This thread is about a nanobody (VHH) modelled against an Asp23/Gls24 family envelope stress response protein from Mycoplasma; the target sequence may be one domain of it. Everything here, poses and outcomes alike, was computed, and no experiment stands behind any of it.

Target: MTEEQINELREGIVNSISTVPGLVGLVNKESQAQTLRVLTETNYGKGIDIIPTSKGVEIKIFIIASLNVRTEIVARELSSAVESYFKANNHKISKINIYIKGVK

Starting nanobody: QVQLQESGGGLVQAGGSLRLSCAASGTISSKYVAGWYRQAPGKEREFVATIYSLGSTLYADSVKGRFTISRDNAKNTVYLQMNSLKPEDTAVYYCAVSERALRLLRGEYAYWGQGTQVTVSS

Predicted complex (target, then binder):
Amino acid sequence: MTEEQINELREGIVNSISTVPGLVGLVNKESQAQTLRVLTETNYGKGIDIIPTSKGVEIKIFIIASLNVRTEIVARELSSAVESYFKANNHKISKINIYIKGVK
Amino acid sequence: QVQLQESGGGLVQAGGSLRLSCAASGTISSKYVAGWYRQAPGKEREFVATIYSLGSTLYADSVKGRFTISRDNAKNTVYLQMNSLKPEDTAVYYCAVSERALRLLRGEYAYWGQGTQVTVSS
């Protein structure tokens, strides 16, 4: 996959998940709980890893979730939104992981 | 500067079809992202569809399976094929383009067209 293709997938993921209830925002995977901040739009890519493999795309998404929604529901809805986007655009997912770095 | 001109709107009976066109003129990167939005009287502008520079698409749930966005890069033109139209689809339809895909669902595009009216009669 080219860098341009990976960036387009990243943009599609962000737009697909933007309305999921209980998603507060994306965060840097290396952030610690005491300094956890929602990424700005220019840095949202630091919260999404896209790793091409022979069996499809591996996706890692790092988030802050809302206290108002059970975290497993947030993770399920995020995964569903990403899977739907990839299916509609004929991309294969090999693995998707949602990392909940914090809750607010 | 980029100028966008929508066309193809009009009056159509429910169940009918229309094809909207959005021609871009001026200086724009070949890697632009384009979208369609619509606004009915008394309502907020809502997202309809987006097409990314490499051809990936995203649709609002209300139009999935009925509308198809496409692009012809040689003509710098984006299309919206609208099938199985319903009275609820009545709105002014706006084309928008950007060289960056950030916040597309929030309607933060760099350039907007003037809009074309679509009216679906029952």

Numbering is sequential along each chain, not an antibody scheme. The starting design sat on a helical face of the target, with acidic residues E4, E8 and E11 in a row and N15 further along. Target residues Y85 and N89 lined one side, and E41 and Y44 another.

The binder's CDR2 covered the acidic row. Y52 lay against E8 and E11 and hydrogen-bonded to N15, L54 rested on E4, Q5 and E8, and S53 and S56 both hydrogen-bonded to E8. In CDR3, A101 met E11, L104 met N15, and L102 and R103 reached E41, with R103 forming a salt bridge. From CDR1, K31 leaned on E4. This was the first working design.

The first candidate carried L54->V/S56->L. In the working design, L54 lay over target residues E4, Q5 and E8, while S56 hydrogen-bonded to E8 through both backbone and side chain. The pair was predicted to be strongly harmful, so the working design stayed put. The model gave no dependable placement for either new residue. One likely factor is that leucine at 56 has no hydroxyl to offer E8, though the two edits can't be separated here.

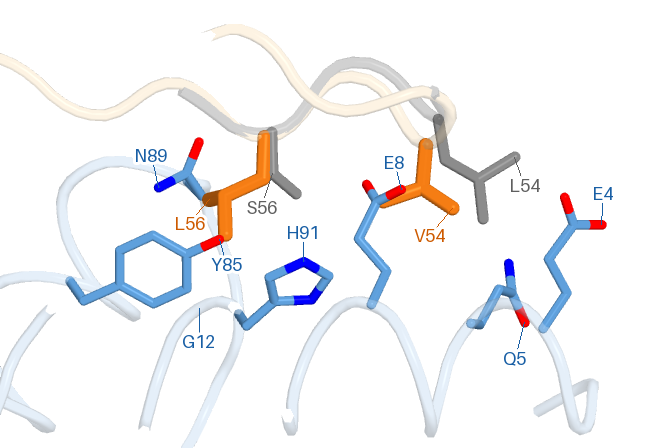
L54->V/S56->L laid onto the earlier pose near target residues E4, Q5, E8 and Y85, with the old side chains gray, the new ones orange and the target's blue. Here and below, any dashes link polar atoms that lie close in one sampled model; the text counts only contacts that most of the models share.

Next came L54->F/S56->G, at the same two binder positions and so facing the same contacts with E4, Q5 and E8. This candidate ranked far lower than the working design, which was kept. Again the new contacts could not be read reliably. Glycine has no side chain to replace the serine's hydrogen bond to E8, which may be part of the problem; the share due to phenylalanine was unclear.

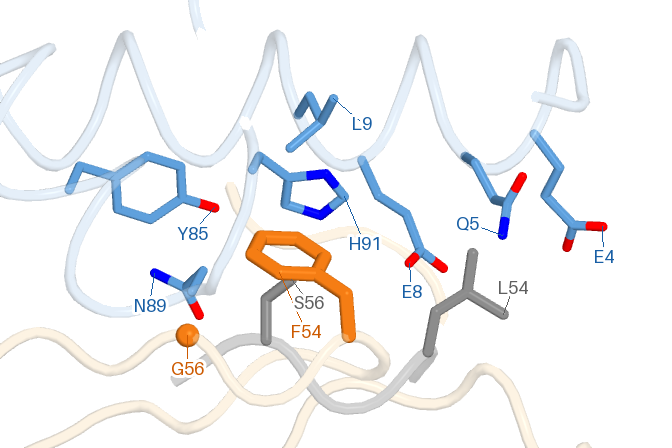
Close-up of L54->F/S56->G with target residues E4, Q5, E8 and Y85.

K31->N/S56->T joined a CDR1 edit to a CDR2 one. K31 had packed against the target's E4, and S56 held E8 by its two hydrogen bonds. The predicted effect was heavily negative, and the edits were dropped. No trustworthy contacts came back for N31 or T56. Threonine keeps a hydroxyl, so a plausible contributor is the loss of lysine's positive charge near E4, but the pair doesn't prove it.

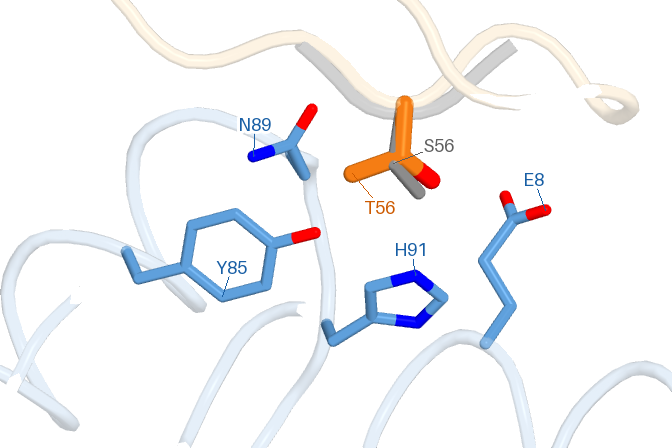
The S56->T part of the candidate, laid onto the earlier pose near target residues E8, Y85, N89 and H91.

Y52->E was a single edit at the CDR2 tyrosine that packed on target residues E8 and E11 and hydrogen-bonded to N15. The modelled interaction became much weaker, and Y52 stayed. E52 had no settled position in the prediction. The likely reason is charge: a glutamate here would face two target glutamates.

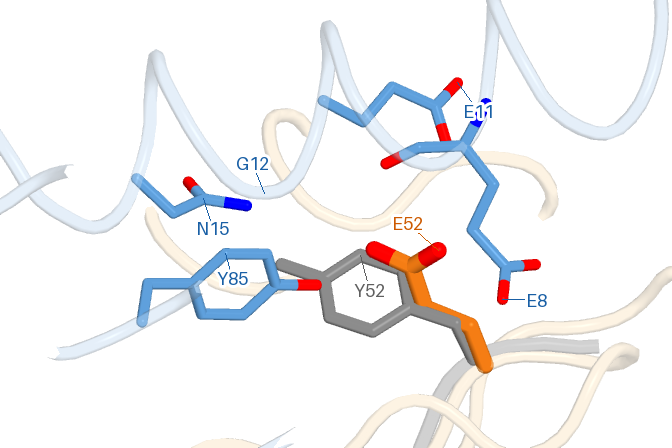
Y52->E laid onto the earlier pose, with target residues E8, E11, G12, N15 and Y85.

L54->G stood alone, replacing the leucine that covered E4, Q5 and E8 and also hydrogen-bonded to E8 through its backbone. It was predicted to be very harmful, and L54 was retained. No reliable contacts were modelled for G54. Since glycine has no side chain, the lost packing is the natural suspect.

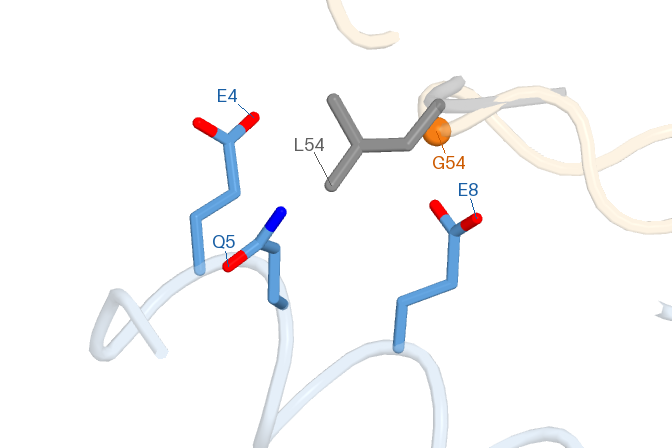
L54->G laid onto the earlier pose beside target residues E4, Q5 and E8.

L54->R/G55->N put a long, positively charged side chain where the leucine had packed on E4, Q5 and E8, and changed a neighbor that made only slight contact with E8. This candidate fell far below the working design, which went on unchanged. Neither new residue was placed with any certainty. On charge alone, arginine might have looked suited to E4 and E8, so the contacts don't explain the result.

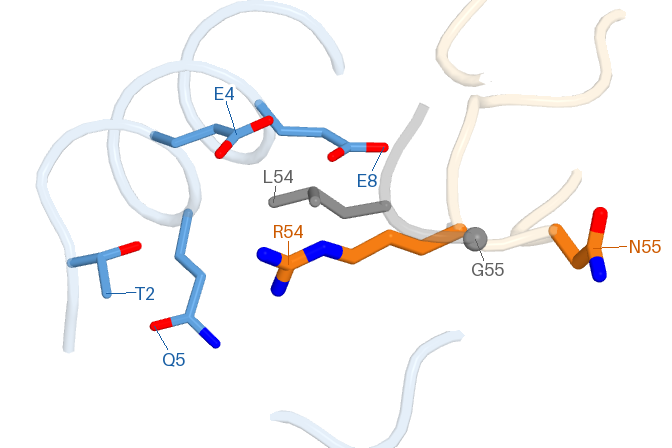
Close-up of L54->R/G55->N with target residues T2, E4, Q5 and E8.

T57->L/L104->D touched two loops. T57, in CDR2, gave a backbone hydrogen bond to the target's N89, and L104, in CDR3, packed on N15. The prediction was strongly negative, so both original residues stayed. The model left the new contacts unresolved. Aspartate is smaller than leucine and charged, so lost packing at N15 may have contributed, but the blame can't be divided.

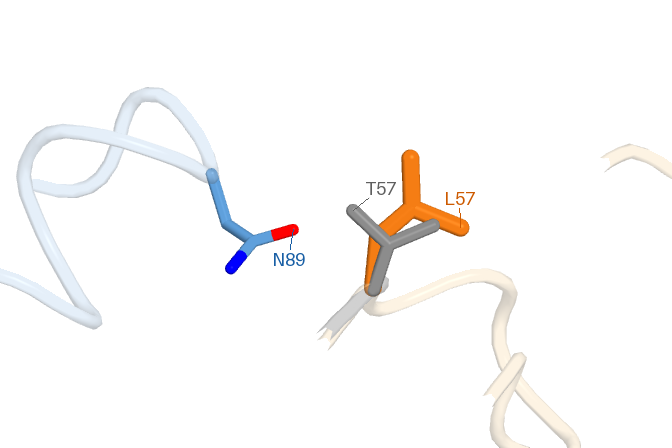
The T57->L part of the candidate, laid onto the earlier pose near target residue N89.

S56->G then appeared by itself, removing the side chain that hydrogen-bonded to E8 alongside the backbone. It ranked lower, a plain loss rather than a large one, and S56 was kept. G56's contacts were not predicted reliably. The missing hydroxyl is the simplest explanation. The loss was smaller than when L54->F came along with it, which hints that phenylalanine at 54 did some harm of its own.

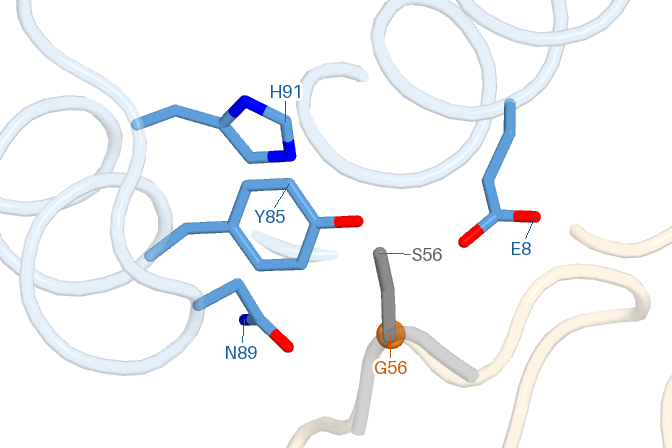
Close-up of S56->G with target residues E8, Y85, N89 and H91.

S53->D/L58->A was another CDR2 pair. S53 hydrogen-bonded to E8 through backbone and side chain, and L58 packed on target residues N15 and Y85. The modelled interaction weakened greatly, so the working design didn't change. No firm contacts emerged for D53 or A58. Aspartate brings a negative charge close to E8, a probable source of trouble, though the shortened side chain at 58 may matter as well.

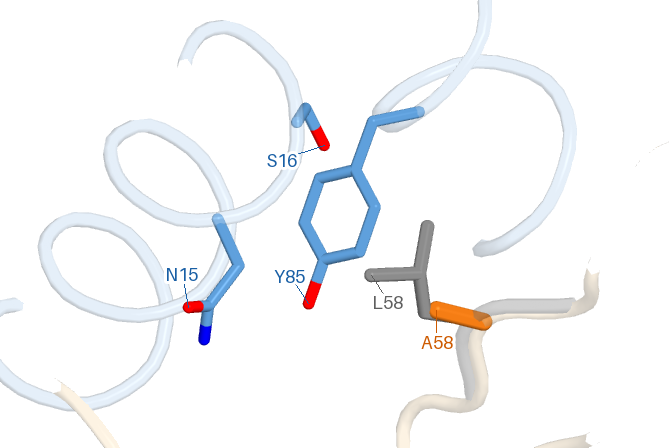
The L58->A part of the candidate, laid onto the earlier pose near target residues N15, S16 and Y85.

L54->N returned to the leucine over E4, Q5 and E8, this time with a polar side chain and no partner edit. It was predicted to be far worse, and L54 remained. The new residue had no clear resting place in the model. Asparagine is polar and a poor substitute for leucine's greasy surface, which probably accounts for the drop.

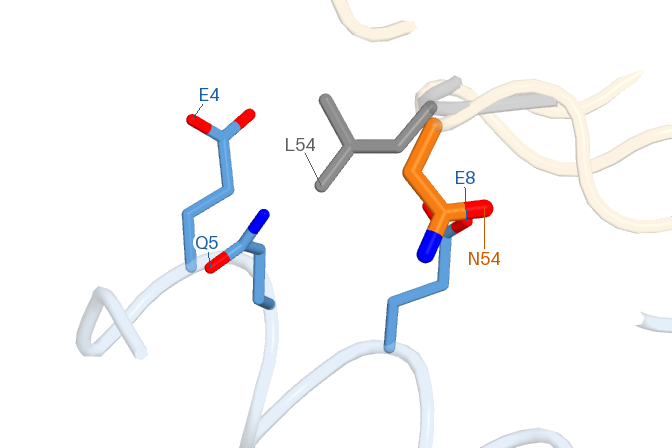
L54->N laid onto the earlier pose beside target residues E4, Q5 and E8.

Y52->F removed only the hydroxyl from the tyrosine that packed on E8 and E11 and hydrogen-bonded to N15. The prediction was strongly positive, and F52 was carried forward into the working design. F52 still packed on E8 and E11 and now met G12 too, while the hydrogen bond to N15 was gone. It seems that the aromatic ring mattered more here than the hydroxyl.

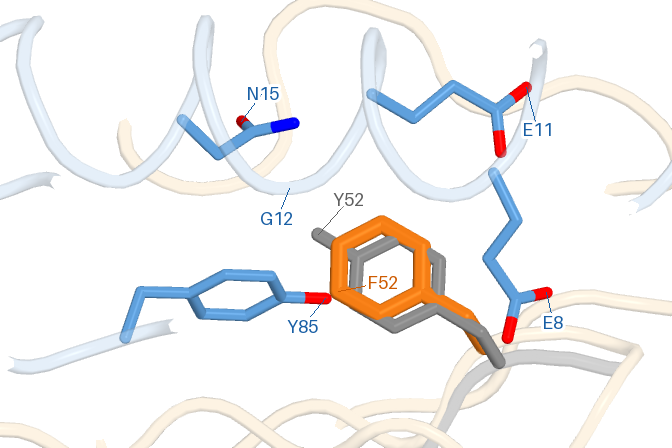
Close-up of Y52->F with target residues E8, E11, G12, N15 and Y85.

With F52 in place, L54->I/A101->Y paired the leucine over E4, Q5 and E8 with the small CDR3 alanine that packed on E11. The candidate ranked far lower, so neither edit was adopted. Neither residue's new contacts could be trusted. Tyrosine is much larger than alanine and may have been hard to fit against E11, but isoleucine's part is unknown.

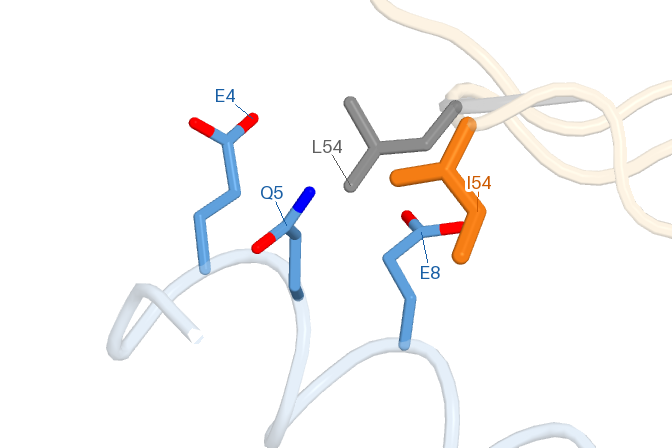
The L54->I part of the candidate, with target residues E4, Q5 and E8.

K31->N/S56->T came up again, now on the F52 background. Here K31 formed a salt bridge with the target's E4, and S56 packed on E8 as well as hydrogen-bonding to it. The pair was again predicted to be very harmful, and the working design held. Contacts for the new residues were still undefined. Neutral asparagine cannot keep the salt bridge to E4, which fits both results without ruling out a problem at 56.

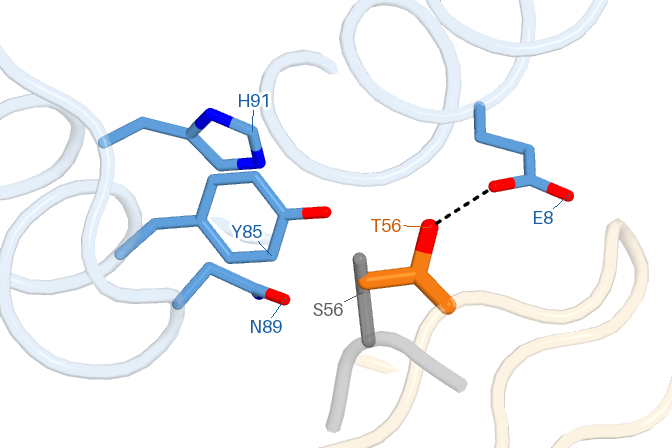
The S56->T part of the candidate on the F52 background, with target residues E8, Y85, N89 and H91.

S53->R/L105->I changed one residue in each of two loops. S53 held E8 with backbone and side-chain hydrogen bonds, and L105, in CDR3, packed on N15. This one was predicted to be helpful, a plain gain, and both edits joined the working design. R53 kept the backbone hydrogen bond to E8 and added a salt bridge with E11, while I105 made only light contact with N15, S18 and T19. The new salt bridge is the likelier source of the gain, though the edits were never separated.

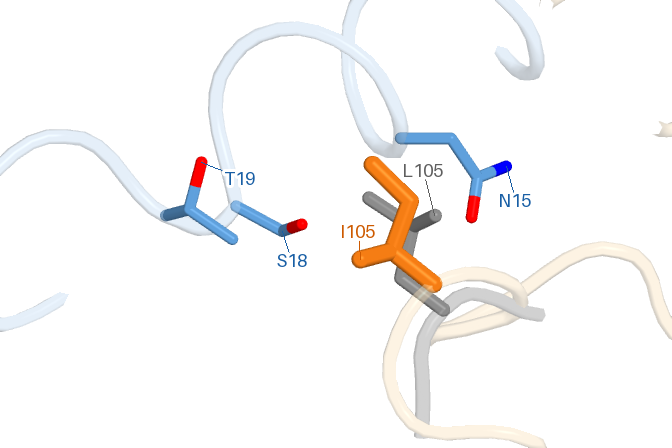
The L105->I part of the candidate, with target residues N15, S18 and T19.

F52->M/L104->N followed. F52 by now packed on E8, E11, G12 and Y85, and L104 both packed on N15 and gave it a backbone hydrogen bond. The predicted effect was strongly negative, and both residues were kept. M52 touched the same four target residues, but N104 had no lasting contact, and the binder's R103 lost its salt bridge with E41. The visible losses point toward position 104, perhaps because asparagine is less hydrophobic, but the pair leaves that open.

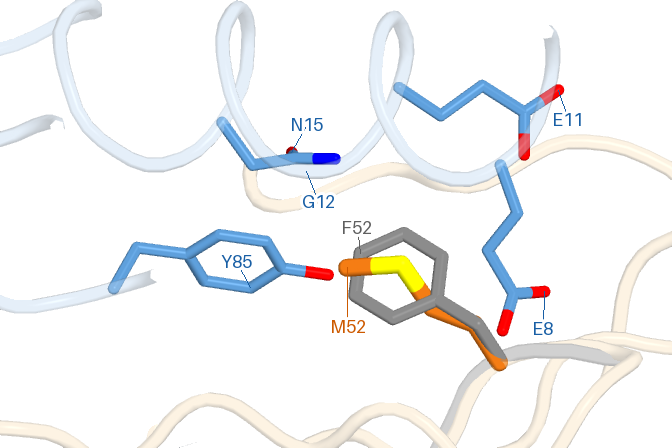
The F52->M part of the candidate, with target residues E8, E11, G12, N15 and Y85.

F52->S/A101->E replaced the ring over E8, E11, G12 and Y85, along with the alanine that packed on E11 and hydrogen-bonded to N15 through its backbone. The modelled interaction became far weaker, and the working design was left alone. The prediction fixed neither new side chain. A glutamate at 101 would sit near the target's E11, so repulsion is a reasonable guess, with the lost ring an equally open possibility.

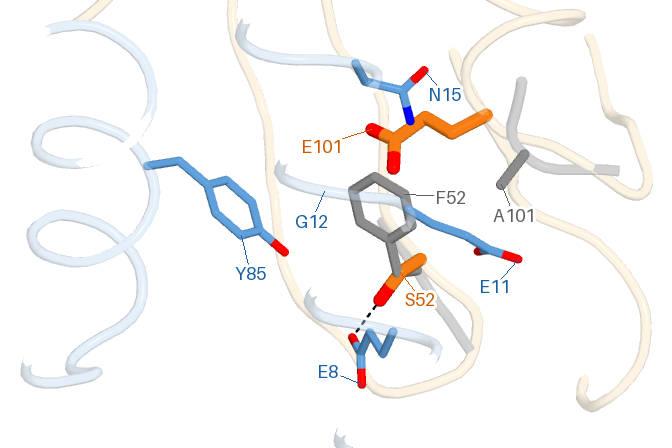
Close-up of F52->S/A101->E with target residues E8, E11, G12, N15 and Y85.

L102->V/R103->G altered two neighbors in CDR3. L102 packed on E41 and Y44, and R103 packed on E41 and formed a salt bridge with it. The candidate ranked higher by a plain margin, and both edits were carried forward. V102 kept the contacts with E41 and Y44, G103 gave a backbone hydrogen bond to N15, and the binder's R106 picked up a salt bridge with E41. That replacement probably explains why losing R103's charge was tolerated.

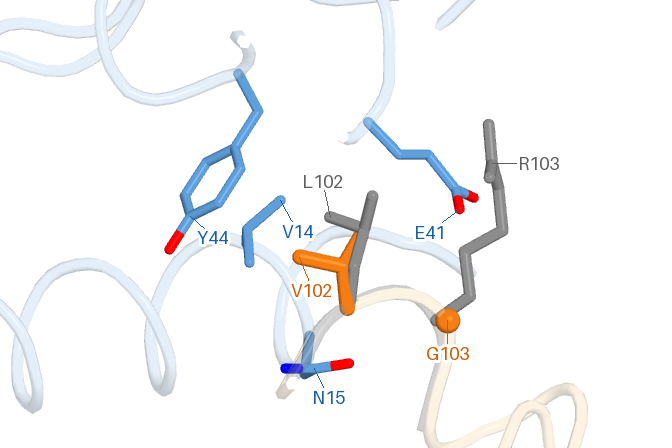
Close-up of L102->V/R103->G with target residues V14, N15, E41 and Y44.

L104->N came back alone, at the leucine that packed on N15 and hydrogen-bonded to it through the backbone. It was predicted to be strongly harmful, so L104 stayed. N104 held no steady contact with the target, and G103 lost its backbone hydrogen bond to N15. Asparagine's smaller hydrophobic surface likely failed to hold this part of CDR3 in place.

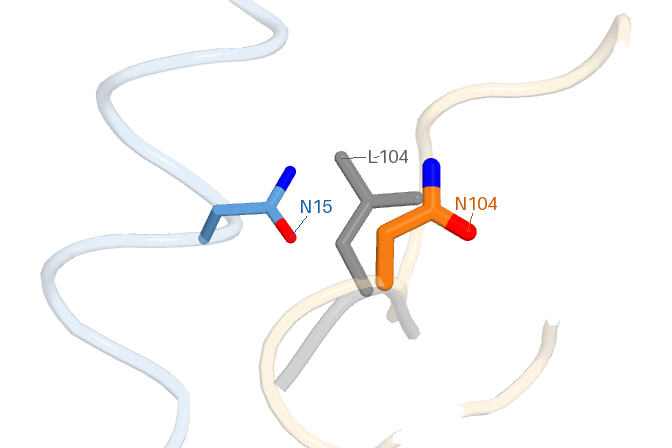
Close-up of L104->N with target residue N15.

The best design overall was therefore the one carrying Y52->F, S53->R, L105->I, L102->V and R103->G, predicted to be far better than the start.

Final nanobody: QVQLQESGGGLVQAGGSLRLSCAASGTISSKYVAGWYRQAPGKEREFVATIFRLGSTLYADSVKGRFTISRDNAKNTVYLQMNSLKPEDTAVYYCAVSERAVGLIRGEYAYWGQGTQVTVSS

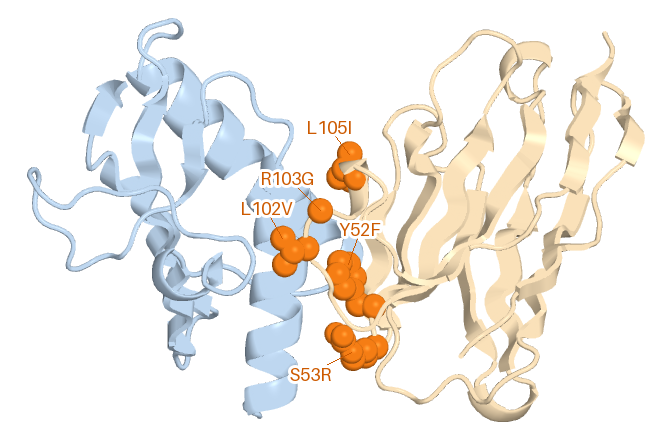
The whole final complex, target pale blue and binder pale orange, with side chains that differ from the start as orange spheres.

As for what this target wants, the predictions favor a CDR2 that sets hydrophobic side chains and positive charge against the acidic row. Position 52 calls for an aromatic ring, with phenylalanine preferred to tyrosine; glutamate failed alone, while methionine and serine failed only in pairs. Leucine suits 54: glycine and asparagine each failed alone, and valine, phenylalanine, isoleucine and arginine all failed in company. Serine is favored at 56, where it hydrogen-bonds to E8. Glycine alone was worse there, and threonine and leucine were never tried alone.

Arginine at 53 looks attractive for its salt bridge with E11, though it arrived together with L105->I. Aspartate there sat in a losing pair, in keeping with a general caution about adding negative charge near E4, E8 and E11. Lysine at 31 is worth keeping for E4, with the doubt that its loss was only seen alongside S56->T.

In CDR3, leucine at 104 is the clearest requirement, since asparagine failed there on its own. A small residue at 101 is the safer choice, because tyrosine and glutamate both appeared in losing pairs. Around E41, the predictions favor positive charge, supplied in the final model by R100 and R106, with V102 packing on E41 and Y44. Arginine at 103 was dispensable once R106 took over. The binder's own E108 still sits close to E41 with like charge; no edit touched it, so it remains an open question.